# Reading a nanobody interface on a helix-turn-helix regulator

The target is a helix-turn-helix transcriptional regulator from *Klebsiella*.

Target sequence: MNIKPSGELGKKLKSIRVSEGISQSVLSDLTGISISTIKKYESGIIEPGGVTLRRFTTHQSFKKYTLWLMSDETSEAAGQVAPRLNFDEGDTNEH

Starting nanobody sequence: QVQLVESGGGPVEAGGSLRLSCAASGRGARRLLKAWFRQAPGKEREFLSVLRWSDGRTSIADSVKGRFTMSRDPAKITVYLQMNGLKPEDTAVYYCAAVPGFDTGSYRSADFYDDWGQGTQVTVSS

Modelled complex:
Amino acid sequence: MNIKPSGELGKKLKSIRVSEGISQSVLSDLTGISISTIKKYESGIIEPGGVTLRRFTTHQSFKKYTLWLMSDETSEAAGQVAPRLNFDEGDTNEH
Amino acid sequence: QVQLVESGGGPVEAGGSLRLSCAASGRGARRLLKAWFRQAPGKEREFLSVLRWSDGRTSIADSVKGRFTMSRDPAKITVYLQMNGLKPEDTAVYYCAAVPGFDTGSYRSADFYDDWGQGTQVTVSS
């Protein structure tokens, strides 16, 4: 596996948190990861490691994102989804 | 590393239409957000549209709403910008951009996106 500079996993973890509508403090309570560490992941200062990723992929609230978090893919049949973001008002797919 | 390649630009008469394509490849080709921006000479990059790759939902900038639409072909890992009713003021280099995740309210800023294509020139003659 190549060294990754980009903060990609941190951005994905932030997307999960925002999609669930929870604060960094609530996420800290749910996962046991300190708020300071969550801030560093989300800003890209450090990359989450395997222990952190397992806290998400095994958590009842977040395990539905596992496939997307690790591969950018989803599977409706397996109940695996990507985080959702509501765009600004009036911004939807065409009818 | 994702690679983004725009195509479909070129000269077009005012009132005409063009469809731009942005094909993605490599690691991260299916990144969550894909966007179109444009940059006219001497101006900053202007947000045009964004698409969420997971479900195809889009958002279109007010300045081009009704004339431009964004779509995708999942099999080709490609996003499109359909541009109708083109005007001379639409003359610009058009860019495709991508980012693996999102933050509320940030997706309209060029600084939000990590990866960029080389751009494709659109020139609308009067």

The structures and binding effects described here are plausible, but all of them are computed predictions, not measurements.

## CDR3 beside the target's K11

Suppose D114->W were introduced into CDR3 of the starting nanobody, the first parent sequence. What would happen to its predicted binding? It would probably weaken, and by a large margin, so the parent sequence keeps D114. In the parent, this aspartate packs against the target's K11 and forms a salt bridge with it. The model finds no dependable placement for the tryptophan variant. A likely reason is that tryptophan has no negative charge to offer the lysine.

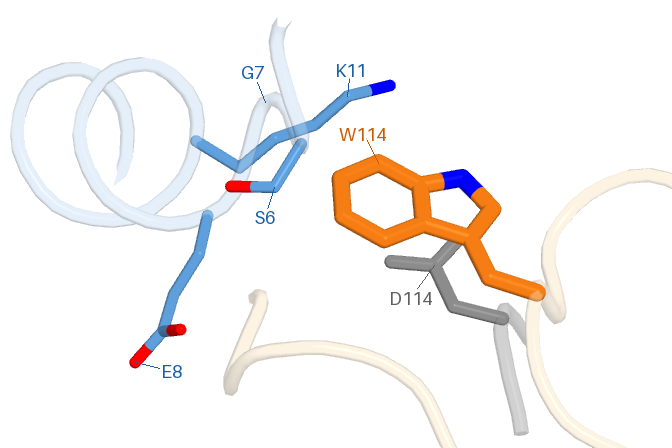
Close-up of D114->W, with the old side chain gray, the new one orange and target residues S6, G7, E8 and K11 blue. Each close-up shows one of several predicted models, with close polar atoms joined by dashes; the discussion ignores those that don't recur across predictions.

For the G101->W variant, also in CDR3, indicate the direction of any change in predicted binding to the target. Sharply downward: binding is expected to deteriorate, and G101 stays. The glycine only brushes the target's K11 and S15, and the variant's own contacts cannot be read because its modelled position is unreliable. Perhaps there is too little room here for a side chain as bulky as tryptophan.

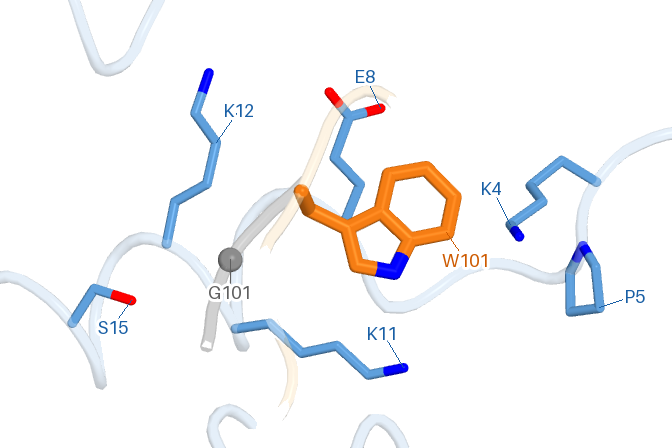
Close-up of G101->W, with target residues K4, P5, E8, K11, K12 and S15.

Back at position 114, what's the verdict on D114->N? Unfavourable, with much weaker predicted binding; the parent sequence is again unchanged. Asparagine is close to aspartate in size but carries no charge, so it cannot keep the salt bridge to the target's K11. That loss may well be what hurts, though the variant has no trustworthy modelled pose to confirm it.

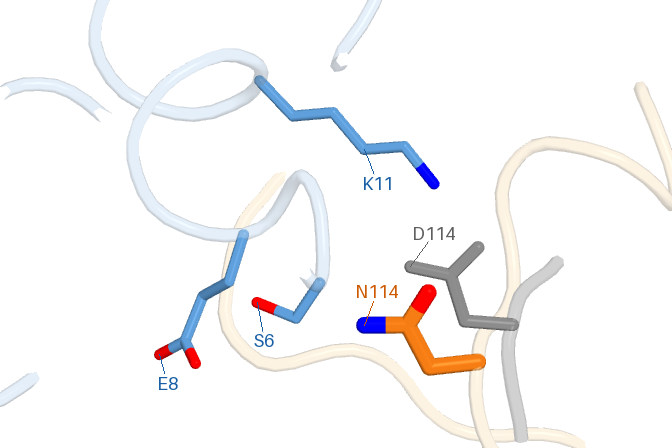
Close-up of D114->N, with target residues S6, E8 and K11.

## CDR2 and the target's L85 to F87 stretch

True or false: R52->L, in CDR2, strengthens predicted binding to the target. True, binding is predicted to improve, and L52 becomes part of the parent sequence. The arginine's side chain hydrogen-bonds to the backbone of the target's L85 and packs on F87. Leucine gives up that hydrogen bond and packs on both L85 and F87. Elsewhere, the binder's R57 gains a side-chain hydrogen bond to the backbone of L85, though it sits near the like-charged R84, while the binder's L33 loses its packing on F87. The gain probably owes something to a nonpolar side chain meeting nonpolar neighbours.

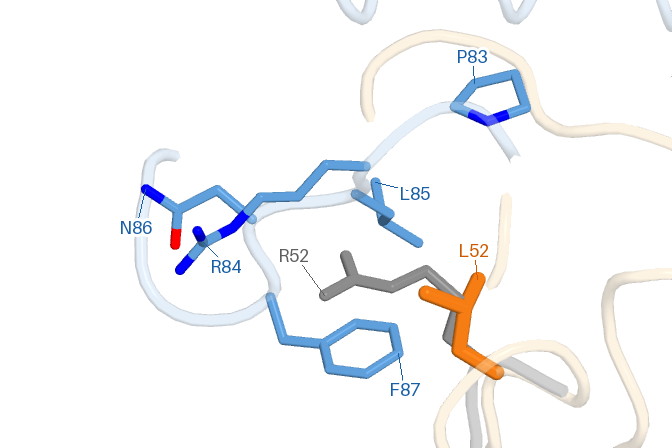
Close-up of R52->L, with target residues P83, R84, L85, N86 and F87.

How should the F112->Y variant, in CDR3, be ranked against the parent sequence in predicted binding? About level with it, so F112 stays. The phenylalanine makes only slight contact with the target's K11. Tyrosine packs on K11, and its backbone hydrogen-bonds to the same residue. The binder's R30 also gains a salt bridge with E73, and its R57 packs on E94, while Y107 loses its packing on L85. The contacts don't explain why the apparent gains bring no predicted benefit.

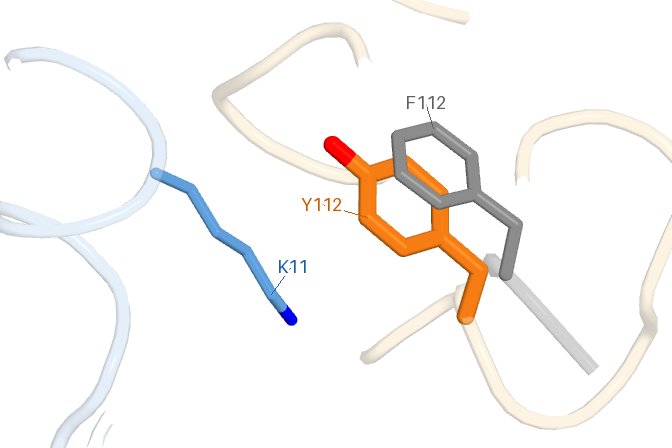
Close-up of F112->Y, with target residue K11.

Suppose L32->H were introduced into CDR1. What would happen to the nanobody's predicted binding? It would probably weaken, so the parent sequence keeps L32. The leucine packs on the target's W68. Histidine still does, and adds packing on P83 and a side-chain hydrogen bond to that residue's backbone; the binder's D55 also gains a salt bridge with R84. On contacts alone this looks like a gain. One possible reason for the loss is that polar histidine suits the largely nonpolar W68 less well than leucine does.

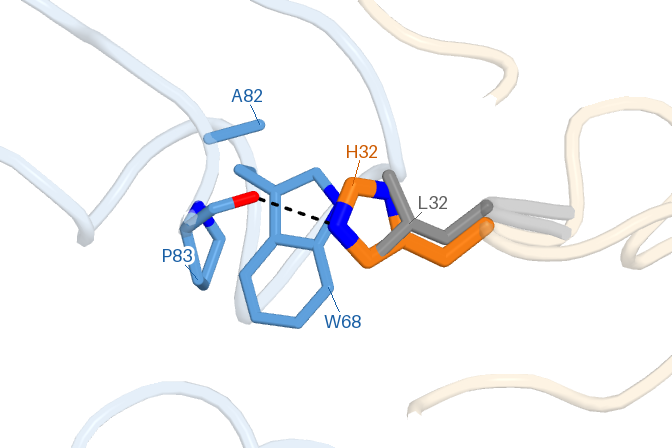
Close-up of L32->H, with target residues W68, A82 and P83.

For the R57->Y variant, in CDR2, indicate the direction of any change in predicted binding to the target. Downward, and far: the mutation is left out. R57 lies uncomfortably close to the target's R84, but its side chain also hydrogen-bonds to the backbone of L85. The tyrosine variant yields no reliable pose, so its contacts are unknown. Losing the arginine's hydrogen bond may cost more than easing the charge repulsion returns.

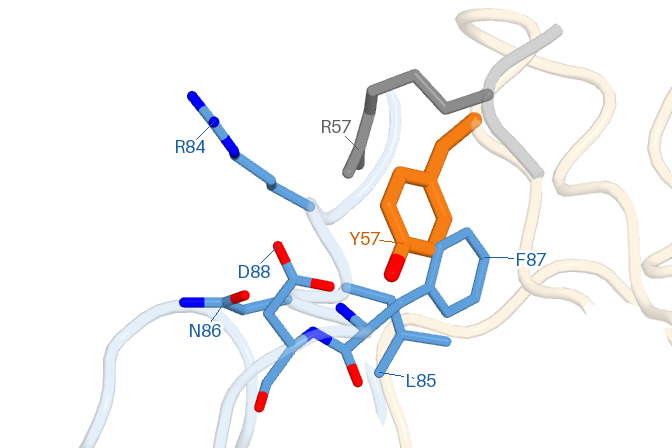
Close-up of R57->Y, laid onto the earlier design's pose, with target residues R84, L85, N86, F87 and D88.

## From K11 across to F87

What's the verdict on D114->Y, now that the parent sequence carries L52? Unfavourable, with weaker predicted binding, so D114 remains. The aspartate's salt bridge with the target's K11 gives way to packing by the tyrosine on the same lysine. The binder's L33 gains packing on L85 and R57 gains packing on F87, while V99 loses its packing on K11. As with tryptophan and asparagine at this position, the missing negative charge is the likeliest reason.

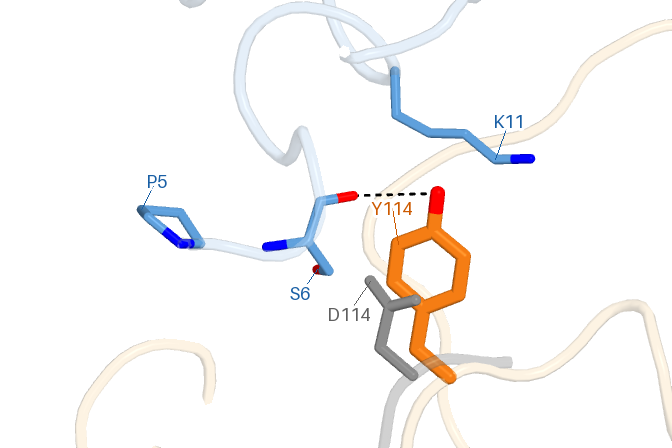
Close-up of D114->Y, with target residues P5, S6 and K11.

True or false: L33->G, in CDR1, strengthens predicted binding to the target. False; binding is expected to get much weaker, and L33 is retained. In the parent sequence this leucine has only a light touch on the target's L85, and the variant cannot be placed with confidence. Glycine removes the whole nonpolar side chain, which may matter, but so slight a contact doesn't fully account for so large a predicted loss.

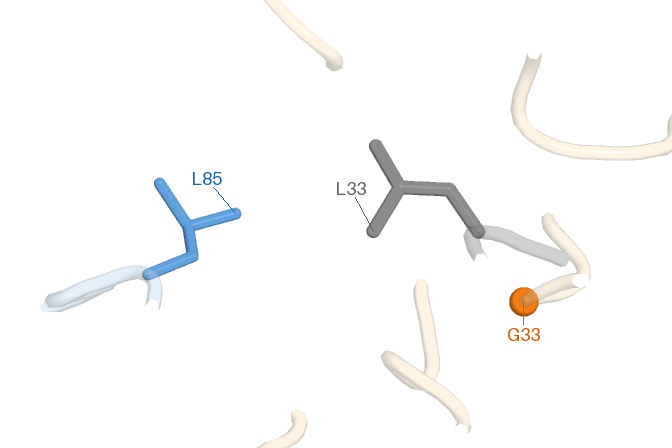
Close-up of L33->G, laid onto the earlier design's pose, with target residue L85.

How should the Y107->P variant, in CDR3, be ranked against the parent sequence in predicted binding? Far below it; Y107 stays. The tyrosine packs on the target's L85 and F87. No settled pose emerges for proline, so its replacement contacts are unknown. Proline has no aromatic ring to lay against these two nonpolar residues, which is a plausible reason for the drop.

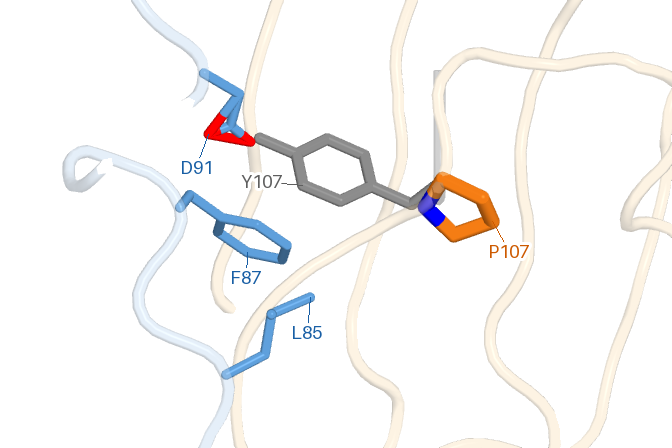
Close-up of Y107->P, laid onto the earlier design's pose, with target residues L85, F87 and D91.

Suppose F112->E were introduced into CDR3. What would happen to the nanobody's predicted binding? It would probably weaken greatly, and the parent sequence keeps F112. A negative charge near the target's K11 might sound attractive, yet the model offers no firm pose in which the two meet. F112 itself barely reaches K11. Since tyrosine is predicted to be tolerated here, the loss of the aromatic ring may be the problem.

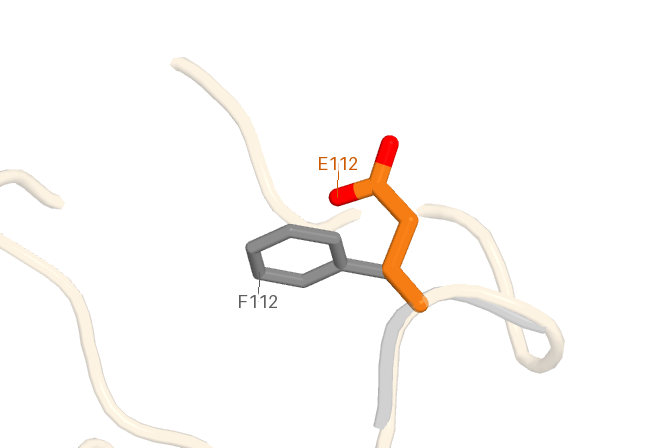
Close-up of F112->E, laid onto the earlier design's pose, with no target residue close enough to be drawn.

For the S59->Y variant, in CDR2, indicate the direction of any change in predicted binding to the target. No clear direction: binding is expected to stay about the same, and S59 is kept. Serine packs on the target's F87, and so does tyrosine. Elsewhere, the binder's V99 loses its packing on K11. The larger aromatic side chain thus brings no new target partner, which fits the flat prediction.

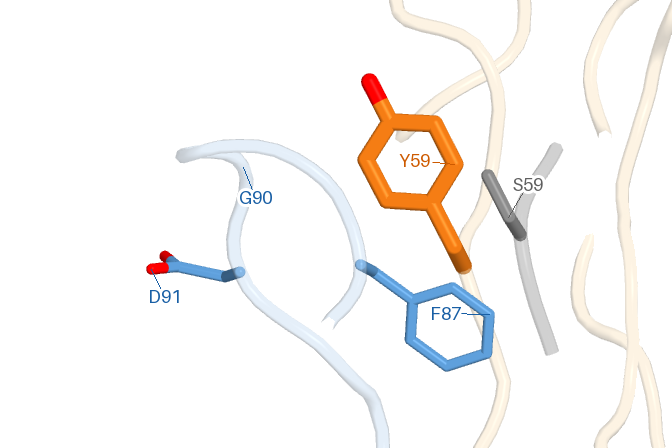
Close-up of S59->Y, with target residues F87, G90 and D91.

## CDR3 and CDR1 along the target's loops

What's the verdict on T104->R, in CDR3? Neutral: predicted binding is about unchanged, and the parent sequence keeps T104. The threonine has only a faint contact with the target's V18. The arginine packs on E94, a residue of opposite charge, and its side chain hydrogen-bonds to the backbone of H95. The contacts don't show why these additions fail to register as a predicted gain.

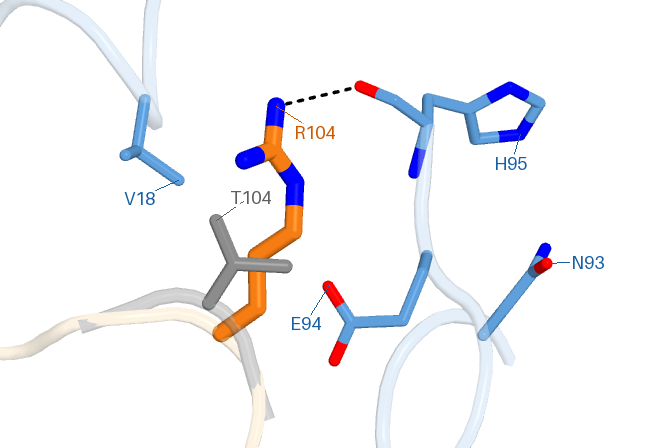
Close-up of T104->R, with target residues V18, N93, E94 and H95.

True or false: F112->Q, in CDR3, strengthens predicted binding to the target. False; binding is expected to get much weaker, so F112 stays once more. The phenylalanine's touch on the target's K11 is slight, and glutamine's contacts are unknown for want of a dependable pose. Glutamine is uncharged, so the negative charge of glutamate cannot be the whole story here. Both lack the aromatic ring that tyrosine preserves.

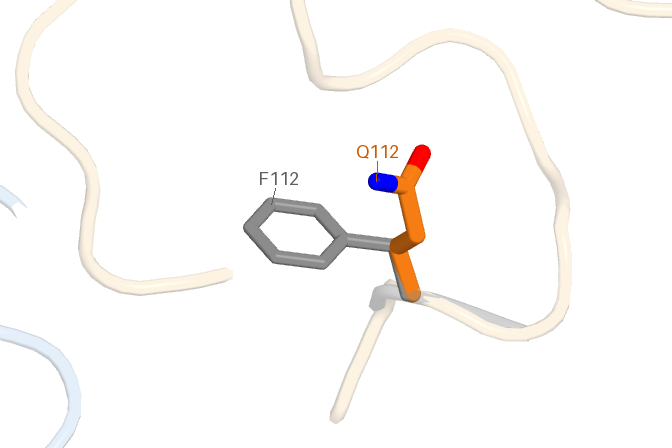
Close-up of F112->Q, laid onto the earlier design's pose, with no target residue close enough to be drawn.

How should the R30->Q variant, in CDR1, be ranked against the parent sequence in predicted binding? Roughly level with it, and R30 stays. The arginine grazes the target's D72; the glutamine grazes D72 and E73. Glutamine gives up a positive charge near two acidic residues, but with contact this light, there may be little to lose.

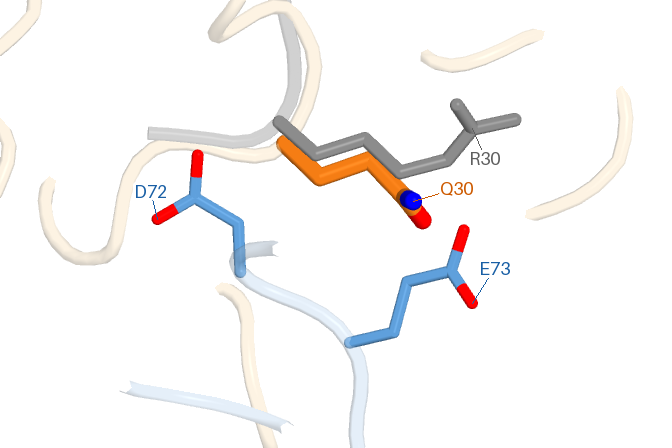
Close-up of R30->Q, with target residues D72 and E73.

Suppose Y107->W were introduced into CDR3. What would happen to the nanobody's predicted binding? Probably little change at all, so the parent sequence keeps Y107. Both side chains pack on the target's L85 and F87. Unlike proline, tryptophan supplies an aromatic ring, which probably explains why it is tolerated.

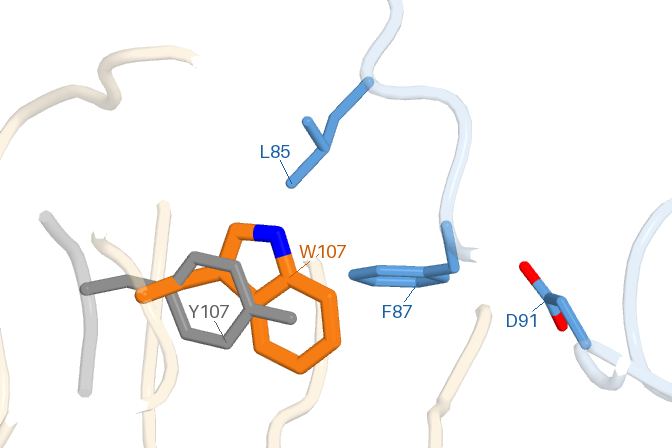
Close-up of Y107->W, with target residues L85, F87 and D91.

## Further along CDR3, CDR1 and CDR2

For the S109->R variant, in CDR3, indicate the direction of any change in predicted binding to the target. Upward: binding is predicted to improve, and R109 joins L52 in the parent sequence. Yet neither the serine nor the arginine holds a lasting contact with the target, so the contacts don't explain the gain.

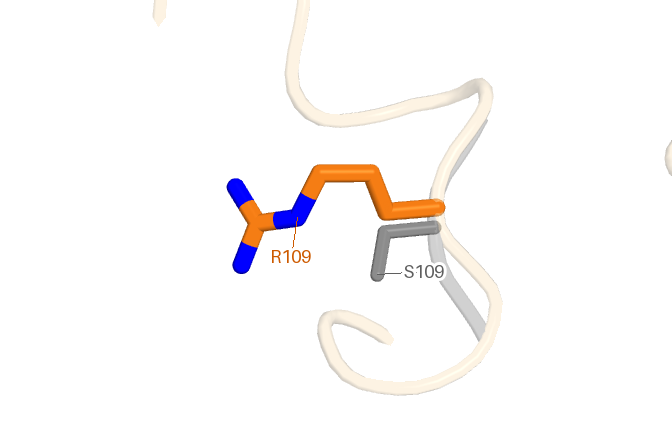
Close-up of S109->R, with no target residue close enough to be drawn.

What's the verdict on R31->P, in CDR1? Unfavourable, with much weaker predicted binding; R31 is kept. The arginine forms a salt bridge with the target's E8, whereas the proline makes no stable contact with the target. Losing a positive charge opposite an acidic residue is the probable reason.

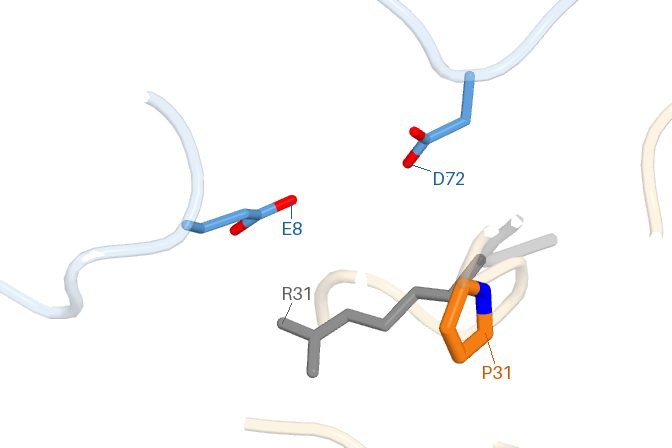
Close-up of R31->P, with target residues E8 and D72.

True or false: L52->K, in CDR2, strengthens predicted binding to the target. False; binding is expected to get far weaker, and L52 stays. The leucine packs on the target's L85 and F87, while the lysine variant has no convincing pose. A charged side chain is probably a poor match for these nonpolar neighbours, in line with the predicted gain when arginine gave way to leucine.

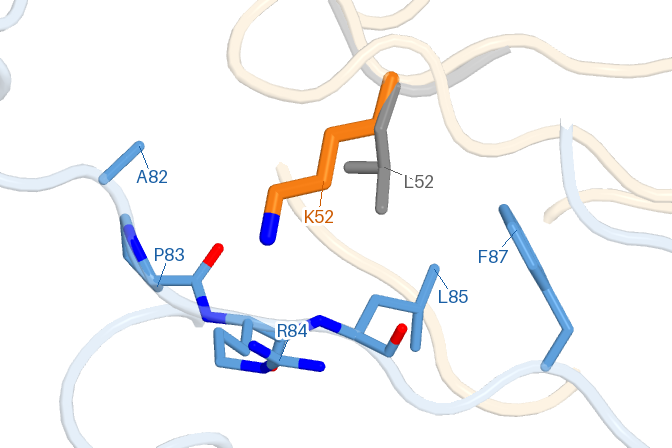
Close-up of L52->K, laid onto the earlier design's pose, with target residues A82, P83, R84, L85 and F87.

The best design overall carries two mutations, R52->L and S109->R, and its predicted binding is far better than that of the starting nanobody, though its modelled interface earns only moderate confidence: QVQLVESGGGPVEAGGSLRLSCAASGRGARRLLKAWFRQAPGKEREFLSVLLWSDGRTSIADSVKGRFTMSRDPAKITVYLQMNGLKPEDTAVYYCAAVPGFDTGSYRRADFYDDWGQGTQVTVSS

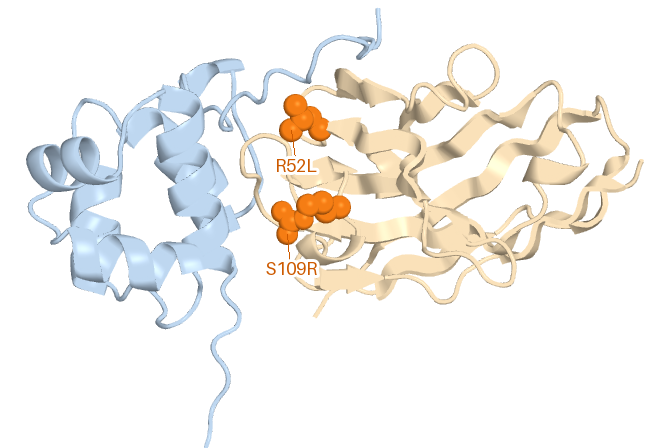
The whole final complex, with the target pale blue, the binder pale orange and the side chains that differ from the start shown as orange spheres.

## What this target wants from a binder

The predictions favor a nonpolar patch facing the target's L85 and F87. Binder position 52 is best served by leucine rather than arginine or lysine, and position 107 by an aromatic ring, either tyrosine or tryptophan. Leucine is also preferred at 32, against W68, and at 33, where glycine is predicted to be costly.

Around this patch, charges need their opposites. The predictions favor aspartate at 114 for the target's K11, since tryptophan, asparagine and tyrosine all fare worse, and arginine at 31 for E8. Arginine at 57 is worth keeping for its hydrogen bond to the L85 backbone. In the final model, D103 and R108 also form salt bridges, with K14 and D88, and F102 packs across several target residues, but no mutation tests these three positions.

Position 112 seems to need an aromatic residue, and 101 is best left as glycine rather than filled with tryptophan. Positions 30, 59 and 104 tolerate the changes tried without predicted benefit. Arginine at 109 is favored, for reasons the contacts leave open. Above all, the predictions advise against removing a paired charge, placing a charged side chain at 52, or giving up the aromatic rings at 107 and 112.